Client: The target is D-glycero-beta-D-manno-heptose 1-phosphate adenylyltransferase from Selenomonadaceae: MIVDVNDIEKFCEILHHSGKSIALTNGSFDLVHSGHVNYLNEAKKMADYLIVGVNSDKSVKQYKSDKRPIIPQNQRAFLIDNLKSVDYVVIFEETTADKLIEKVKPDFYIKGGDYTEETLPETATVKKFGGKIKFIKMTEGCSTTNIINKILDIYAK

The starting design is a 63-residue minibinder: QDEELRRLRRQQRRSFRRFLEKLDRYEEAVENGASDDVIRESFRELMESFEEAERSRRRVRSR

Modelled complex:
Amino acid sequence: MIVDVNDIEKFCEILHHSGKSIALTNGSFDLVHSGHVNYLNEAKKMADYLIVGVNSDKSVKQYKSDKRPIIPQNQRAFLIDNLKSVDYVVIFEETTADKLIEKVKPDFYIKGGDYTEETLPETATVKKFGGKIKFIKMTEGCSTTNIINKILDIYAK
Amino acid sequence: QDEELRRLRRQQRRSFRRFLEKLDRYEEAVENGASDDVIRESFRELMESFEEAERSRRRVRSR
């Protein structure tokens, strides 16, 4: 279910009062591919609930480029919400997940790529609220950039 | 199948809204210093609405 960012904090408090654990991850999820699906399936195994933060269109433009996102935020959130492993989706405006982490207070904060606890901007915030950081590798050969380059190779003059 | 899924999603959103309303009422009762009995009853109603919201979510996911 897609939940407003102003409601997610209260909801997560109730989940925790019910004795449930929460995994949180975030990303642009622009041009969703099988690597995203595998990543989210692995993330769901960490906790009773998987909450996914989807960066807003404005947020993506701030940290990627003016050419991104290709897919509007409501469509990106809808695609993610319809994945079997995803329990709740929240769209957020910030370029880092610190404010979202403060609201959710996840038991597990999950990131991919080549991050370490030392290089991840959100590490201090996760630990402040008692959470643990887990790293899940994205499937090799699956990337939004590879999709875009393939399209350009096939259809550009 | 689209009509059934749209109906289930409306039910899910409605049940989640009721849950948020019960949560607001519970928080208001606590802030206003309501009696222990009122706070306990309000929390019971809150948890019932949470369980209903979860059942509604499961119906959507099972489609």
């Amino acid at each position: 279910m897609i939940v407003d960012v102003n409601d997610i904090e209260k909801f997560c408090e109730i989940l925790h009062h019910s004795g449930k654990s929460i995994a949180l991850t975030n990303g642009s999820f622009d041009l969703v591919h099988s690597g995203h699906v595998n990543y989210l399936n692995e993330a769901k195994k960490m906790a009773d609930y998987l909450i996914v933060g989807v960066n807003s269109d404005k947020s993506v433009k701030q940290y990627k480029s003016d050419k991104r996102p290709i897919i509007p935020q409501n469509q990106r959130a809808f695609l993610i919400d319809n994945l079997k492993s995803v329990d709740y989706v929240v769209i957020f405006e910030e370029t880092t997940a610190d404010k979202l982490i403060e609201k959710v207070k996840p038991d597990f904060y999950i990131k991919g790529g080549d991050y370490t606890e030392e290089t991840l901007p959100e590490t201090a915030t996760v630990k402040k609220f008692g959470g643990k950081i887990k790293f899940i590798k994205m499937t090799e050969g699956c990337s939004t950039t590879n999709i875009i380059n393939k399209i350009l190779d096939i259809y550009a003059k | 199948q689209d009509e059934e899924l749209r109906r289930l999603r409306r039910q899910q959103r409605r049940s989640f809204r009721r849950f948020l309303e019960k949560l607001d009422r519970y928080e208001e009762a606590v802030e206003n210093g309501a009696s222990d009995d009122v706070i306990r009853e309000s929390f019971r109603e809150l948890m019932e609405s949470f369980e209903e919201a979860e059942r509604s979510r499961r119906r959507v996911r099972s489609r």

How does it sit?

Consultant: Every structure and outcome here is a computed prediction, with nothing measured experimentally. Two binder helices meet the target. Their Phe16, Phe19, Met47 and Phe50 cover a hydrophobic patch around target Phe11 and Ile14. Binder Glu27 pairs with target Lys10, while binder Glu54, Arg57 and Arg61 reach the region around target Tyr49, Asp87 and Tyr88.

Client: Consider F19I/E27V. Binder Phe19 rests against target Phe11 and Ile14, and Glu27 makes that salt bridge. Does this step raise, lower, or preserve predicted binding?

Consultant: It lowers it sharply, leaving no reliable pose. Lost aromatic contact may matter, but the two mutations are not separated here.

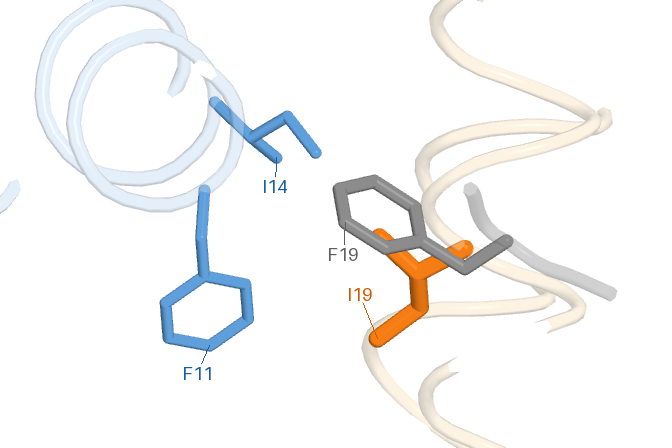
F19I beside target Phe11 and Ile14, with the old side chain gray, the new one orange and target residues blue. Here and below, any dashes link polar atoms that lie close in one sampled model; some don't hold up in repeat predictions, and the text doesn't count them.

Client: Binder Glu54 hydrogen-bonds to target Tyr49 and Tyr88. Does E54Y enhance predicted binding?

Consultant: No, it greatly reduces it, and the binder's placement becomes uncertain. A bulky ring probably cannot replace a carboxylate accepting bonds from two hydroxyls.

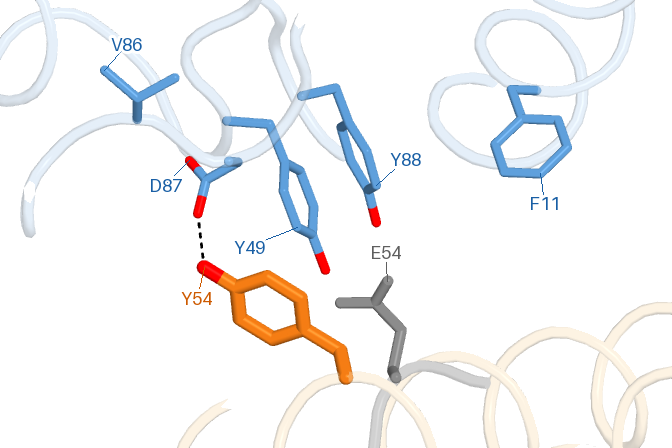
E54Y near target Tyr49, Asp87 and Tyr88.

Client: Binder Arg57 forms a salt bridge with target Asp87 and a hydrogen bond with Tyr88. Is R57L modelled as tighter or looser than the baseline?

Consultant: Much looser, with no dependable pose. Leucine can make neither polar interaction, which likely explains the loss.

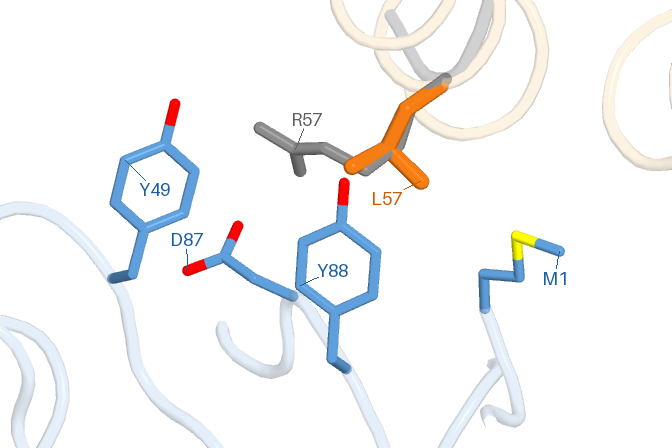
R57L laid onto the earlier design's pose, near target Met1, Tyr49, Asp87 and Tyr88.

Client: Take D24N, where binder Asp24 only grazes target Lys10. Does predicted binding rise, fall, or hold?

Consultant: It roughly holds. Asn24 has no lasting target contact, and binder Arg61 gains a hydrogen bond to the backbone of target Val86. The charge at 24 seems dispensable, and the baseline stays.

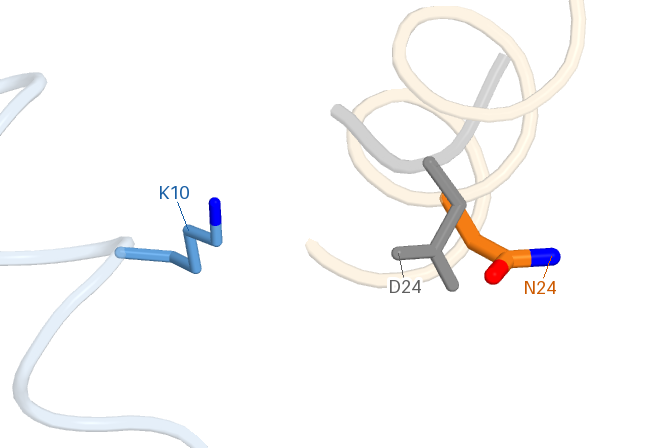
D24N beside target Lys10.

Client: Binder Met47, in the second helix, lies against target Ile14. Is M47V expected to enhance binding?

Consultant: No, predicted binding drops steeply, and no clear pose emerges. Short, branched valine may fail to reach Ile14, and it suits helices less well.

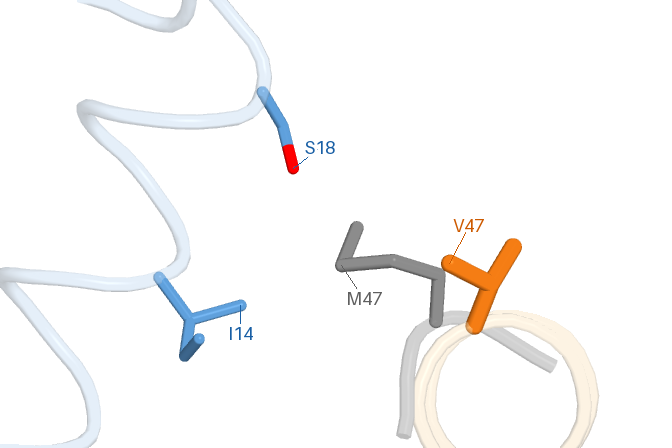
M47V near target Ile14 and Ser18.

Client: Back at binder Asp24, on the fringe of target Lys10, is D24Q predicted to be tighter or looser?

Consultant: Neither; computed affinity about matches the baseline, which stays. Glutamine also finds no steady partner, suggesting a peripheral position.

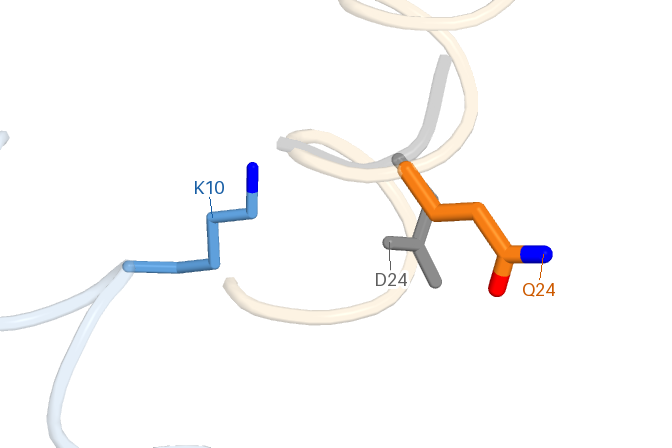
D24Q beside target Lys10.

Client: Consider F16M. Binder Phe16, in the first helix, touches target Met1, Val3 and Phe11. What happens to predicted binding?

Consultant: It falls a long way. Without a trustworthy pose, the contacts cannot say why, though methionine's flexibility might be a cost.

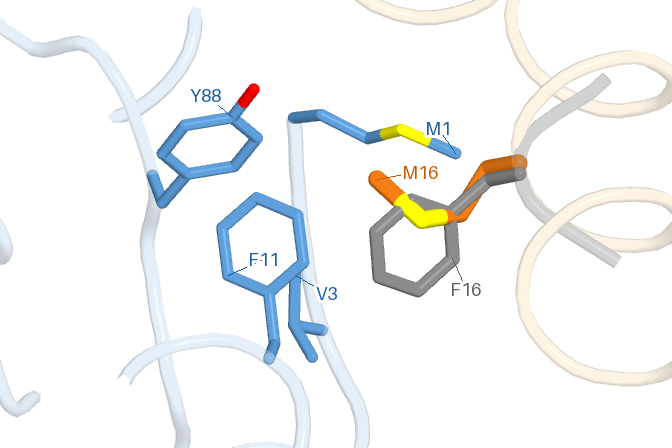
F16M among target Met1, Val3, Phe11 and Tyr88.

Client: Does E27Q, at the binder glutamate paired with target Lys10, enhance predicted binding?

Consultant: No, it is essentially unaltered, so the baseline stands. Gln27 just brushes Lys10, and binder Arg61 gains a bond to the backbone of target Val86. The salt bridge apparently contributes little.

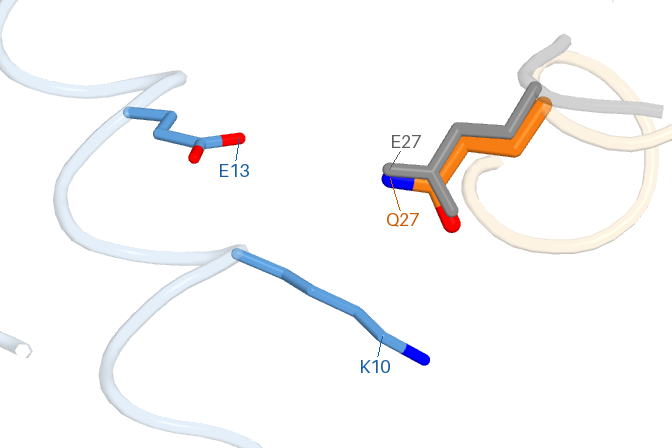
E27Q near target Lys10 and Glu13.

Client: Binder Arg9 hydrogen-bonds to target Asn82, and binder Phe19 covers target Phe11 and Ile14. Is R9A/F19V modelled as tighter or looser?

Consultant: Looser, with an unresolved pose. Both steps that shrink Phe19 fare poorly, hinting that its ring matters, but each includes another mutation.

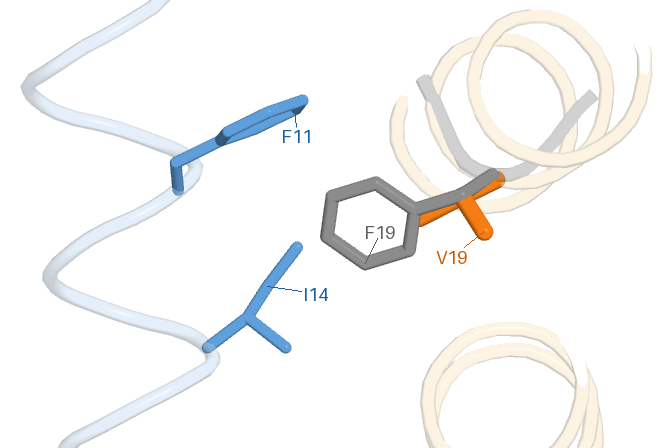
F19V beside target Phe11 and Ile14.

Client: Consider L23Y. Binder Leu23, in the first helix, leans on target Lys10. Does it raise, lower, or preserve predicted binding?

Consultant: It raises it greatly and becomes the baseline. Tyr23 contacts target Lys10, Glu13 and Ile14, and hydrogen-bonds to Glu13. Binder Phe19 and Leu20 now meet Lys10 too, and binder Phe16 reaches target Tyr88. The wider packing and new bond seem to outweigh losing the binder's Glu27 salt bridge and its Glu54 bond to Tyr88.

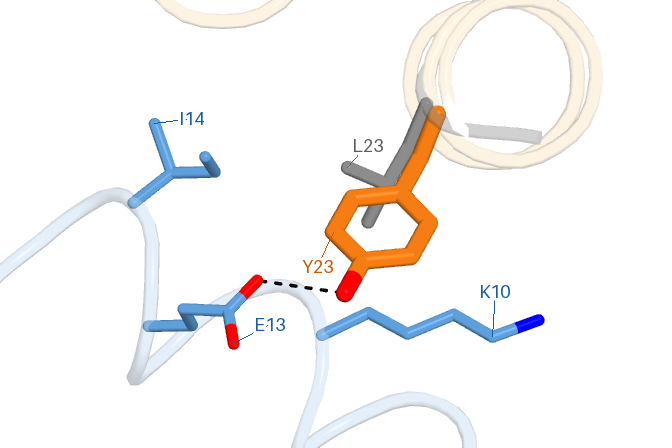
L23Y among target Lys10, Glu13 and Ile14.

Client: Y23D replaces that tyrosine against target Lys10, Glu13 and Ile14. Does it enhance predicted binding?

Consultant: No, it reduces it severely. Asp23 scarcely reaches Lys10 and Ile14, and binder Glu27 sits near the like-charged Glu13. A short acid probably sacrifices packing while adding repulsion.

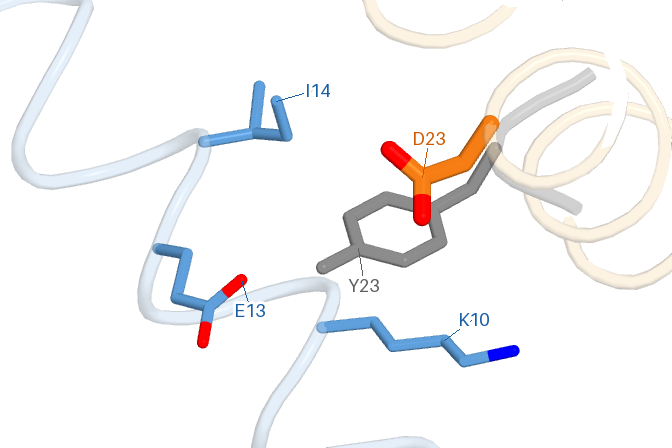
Y23D among target Lys10, Glu13 and Ile14.

Client: Binder Arg61 bonds to the backbone of target Lys84 and pairs with Asp87. Is R61F expected to be tighter or looser?

Consultant: Neither, and the baseline keeps arginine. Phe61 lies against Asp87, while binder Glu54 regains its bond to target Tyr88, perhaps offsetting the lost polar contacts.

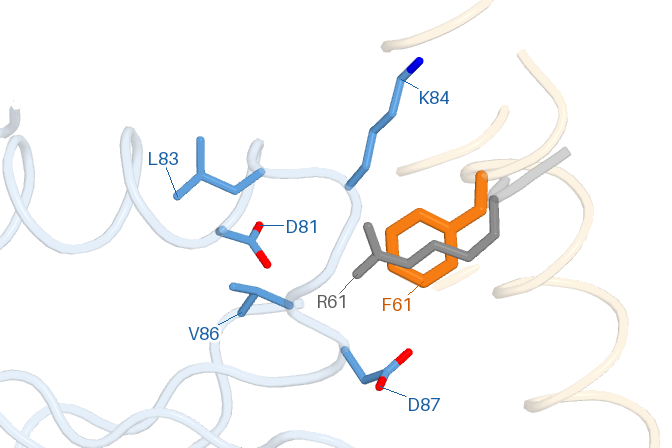
R61F near target Lys84, Val86 and Asp87.

Client: Take F19Y/L46V. Binder Phe19 contacts target Lys10, Phe11 and Ile14, and binder Leu46 skims Ile14. Does predicted binding rise, fall, or hold?

Consultant: It falls heavily. Tyr19 keeps those neighbors and bonds to the Lys10 backbone, while binder Val46 and Phe43 meet Ile14. However, binder Arg13, Phe16 and Tyr23 lose packing with target Met1, Tyr88 and Glu13, respectively. Burying a hydroxyl may be costly, but these mixed changes identify no clear cause.

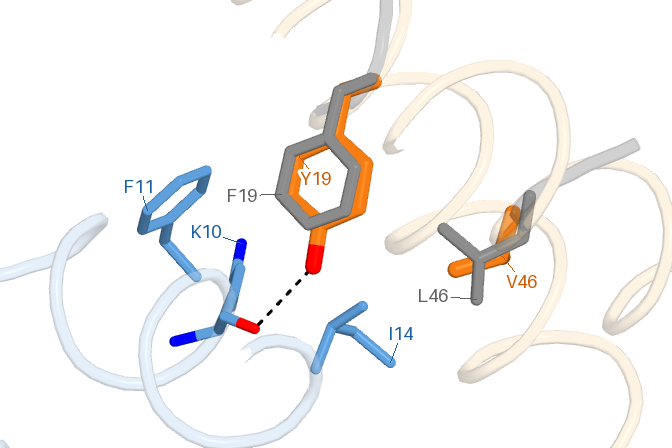
F19Y/L46V near target Lys10, Phe11 and Ile14.

Client: Binder Arg9 bonds to target Asn82, and binder Phe16 touches target Met1, Val3, Phe11 and Tyr88. Does R9K/F16V enhance predicted binding?

Consultant: Yes, and both mutations join the baseline. Lys9 has no stable contact, while Val16 keeps Met1 and Phe11. Binder Leu46 gains target Ile14, binder Arg57 gains Met1, and binder Glu54 bonds to Tyr88 again. Compact valine may let the helices settle in a way flexible methionine does not, but F16M lacks Tyr23, and neither new mutation is tested alone.

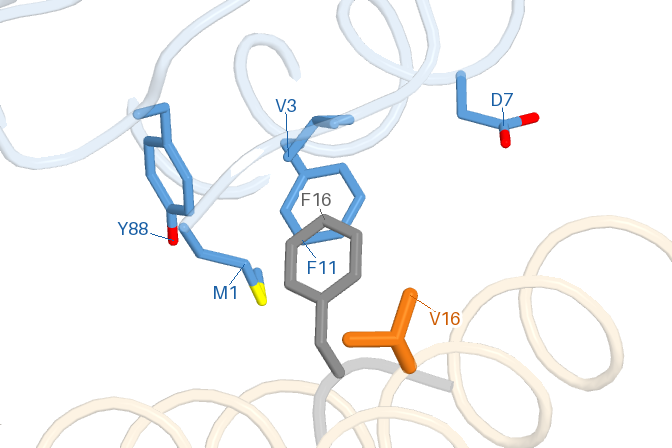
F16V near target Met1, Val3, Phe11 and Tyr88.

Client: Binder Met47 now touches target Ile14 and His17, and binder Arg61 bonds to the target backbone at Leu83, Lys84 and Val86. Is M47W/R61N modelled as tighter or looser?

Consultant: Looser. Trp47 meets target Ile14 and Ser18, and Asn61 has no steady partner. Binder Phe50 loses target Phe11, and binder Arg57 loses a bond to the backbone of target Asp87. Tryptophan's bulk, asparagine's short reach, or both could be responsible.

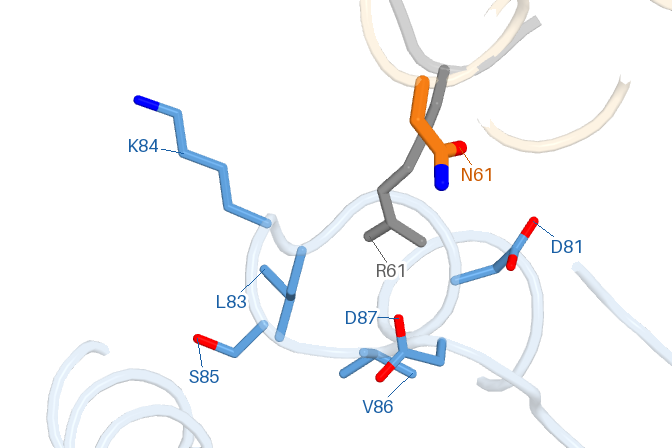
R61N near target Leu83, Lys84, Val86 and Asp87.

Client: Consider R57H. Binder Arg57 contacts target Met1, Asp87 and Tyr88, holding Asp87 by both charge and backbone. Does it raise, lower, or preserve predicted binding?

Consultant: It lowers it. His57 retains only Met1. Like leucine, histidine probably lacks the length and dependable positive charge to engage Asp87.

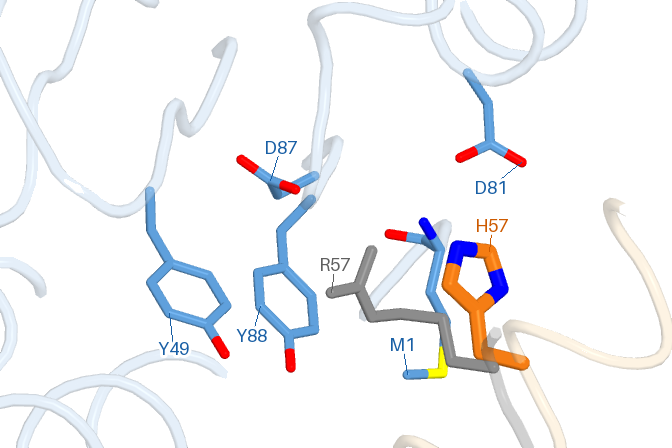
R57H near target Met1, Asp87 and Tyr88.

Client: Binder Gln12 rests on target Met1, while binder Asp37 has no regular target contact. Does Q12H/D37E enhance predicted binding?

Consultant: No, it reduces it. His12 still touches Met1 and Glu37 remains unengaged, but binder Val16 and Phe50 lose target Phe11, and binder Arg57 loses Met1. That suggests a shifted fit, attributable to neither mutation individually.

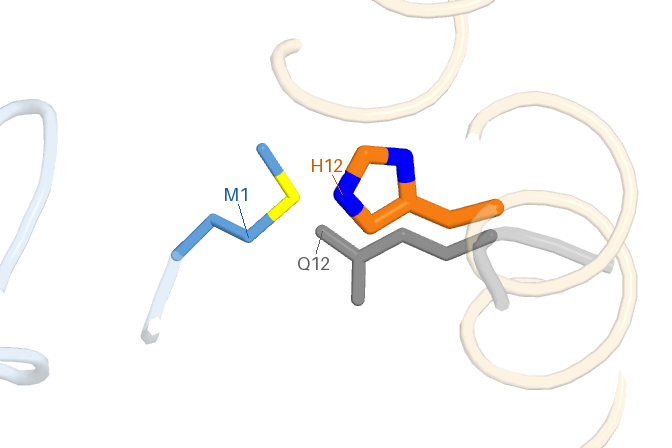
Q12H beside target Met1.

Client: Which design is best overall?

Consultant: R9K/F16V/L23Y, predicted to bind far better than the start, with a confidently modelled interface: QDEELRRLKRQQRRSVRRFLEKYDRYEEAVENGASDDVIRESFRELMESFEEAERSRRRVRSR

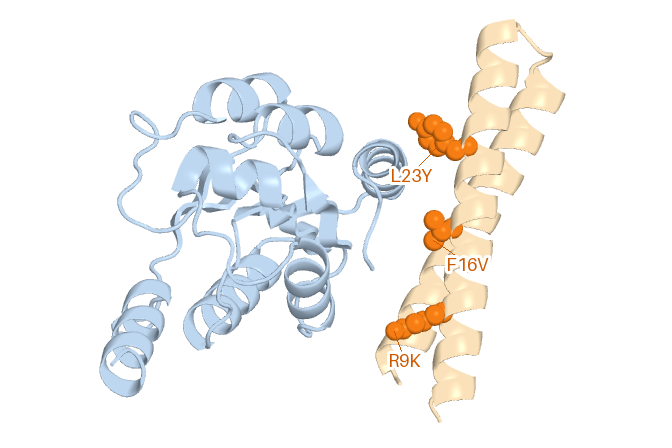
The final complex, with the target pale blue, the binder pale orange and the R9K/F16V/L23Y side chains as orange spheres.

Client: What does this target want from a binder?

Consultant: The predictions favor hydrophobic cover over target Phe11, Ile14 and Leu15, supplied by binder Val16, Phe19, Leu46, Met47 and Phe50, with Val16 supported only alongside Lys9 and Tyr23. They favor tyrosine at binder position 23, spanning target Lys10 and Ile14 while bonding to Glu13. On the binder's second helix, they favor Glu54 for target Tyr49 and Tyr88, and long, positive Arg57 for target Asp87.

Binder positions 24 and 27 tolerate neutral amides, and 61 tolerates phenylalanine. The predictions disfavor methionine at 16, aspartate at 23, valine at 47, tyrosine at 54, and leucine or histidine at 57. Replacing Phe19 also looks risky, though that evidence comes only from paired mutations.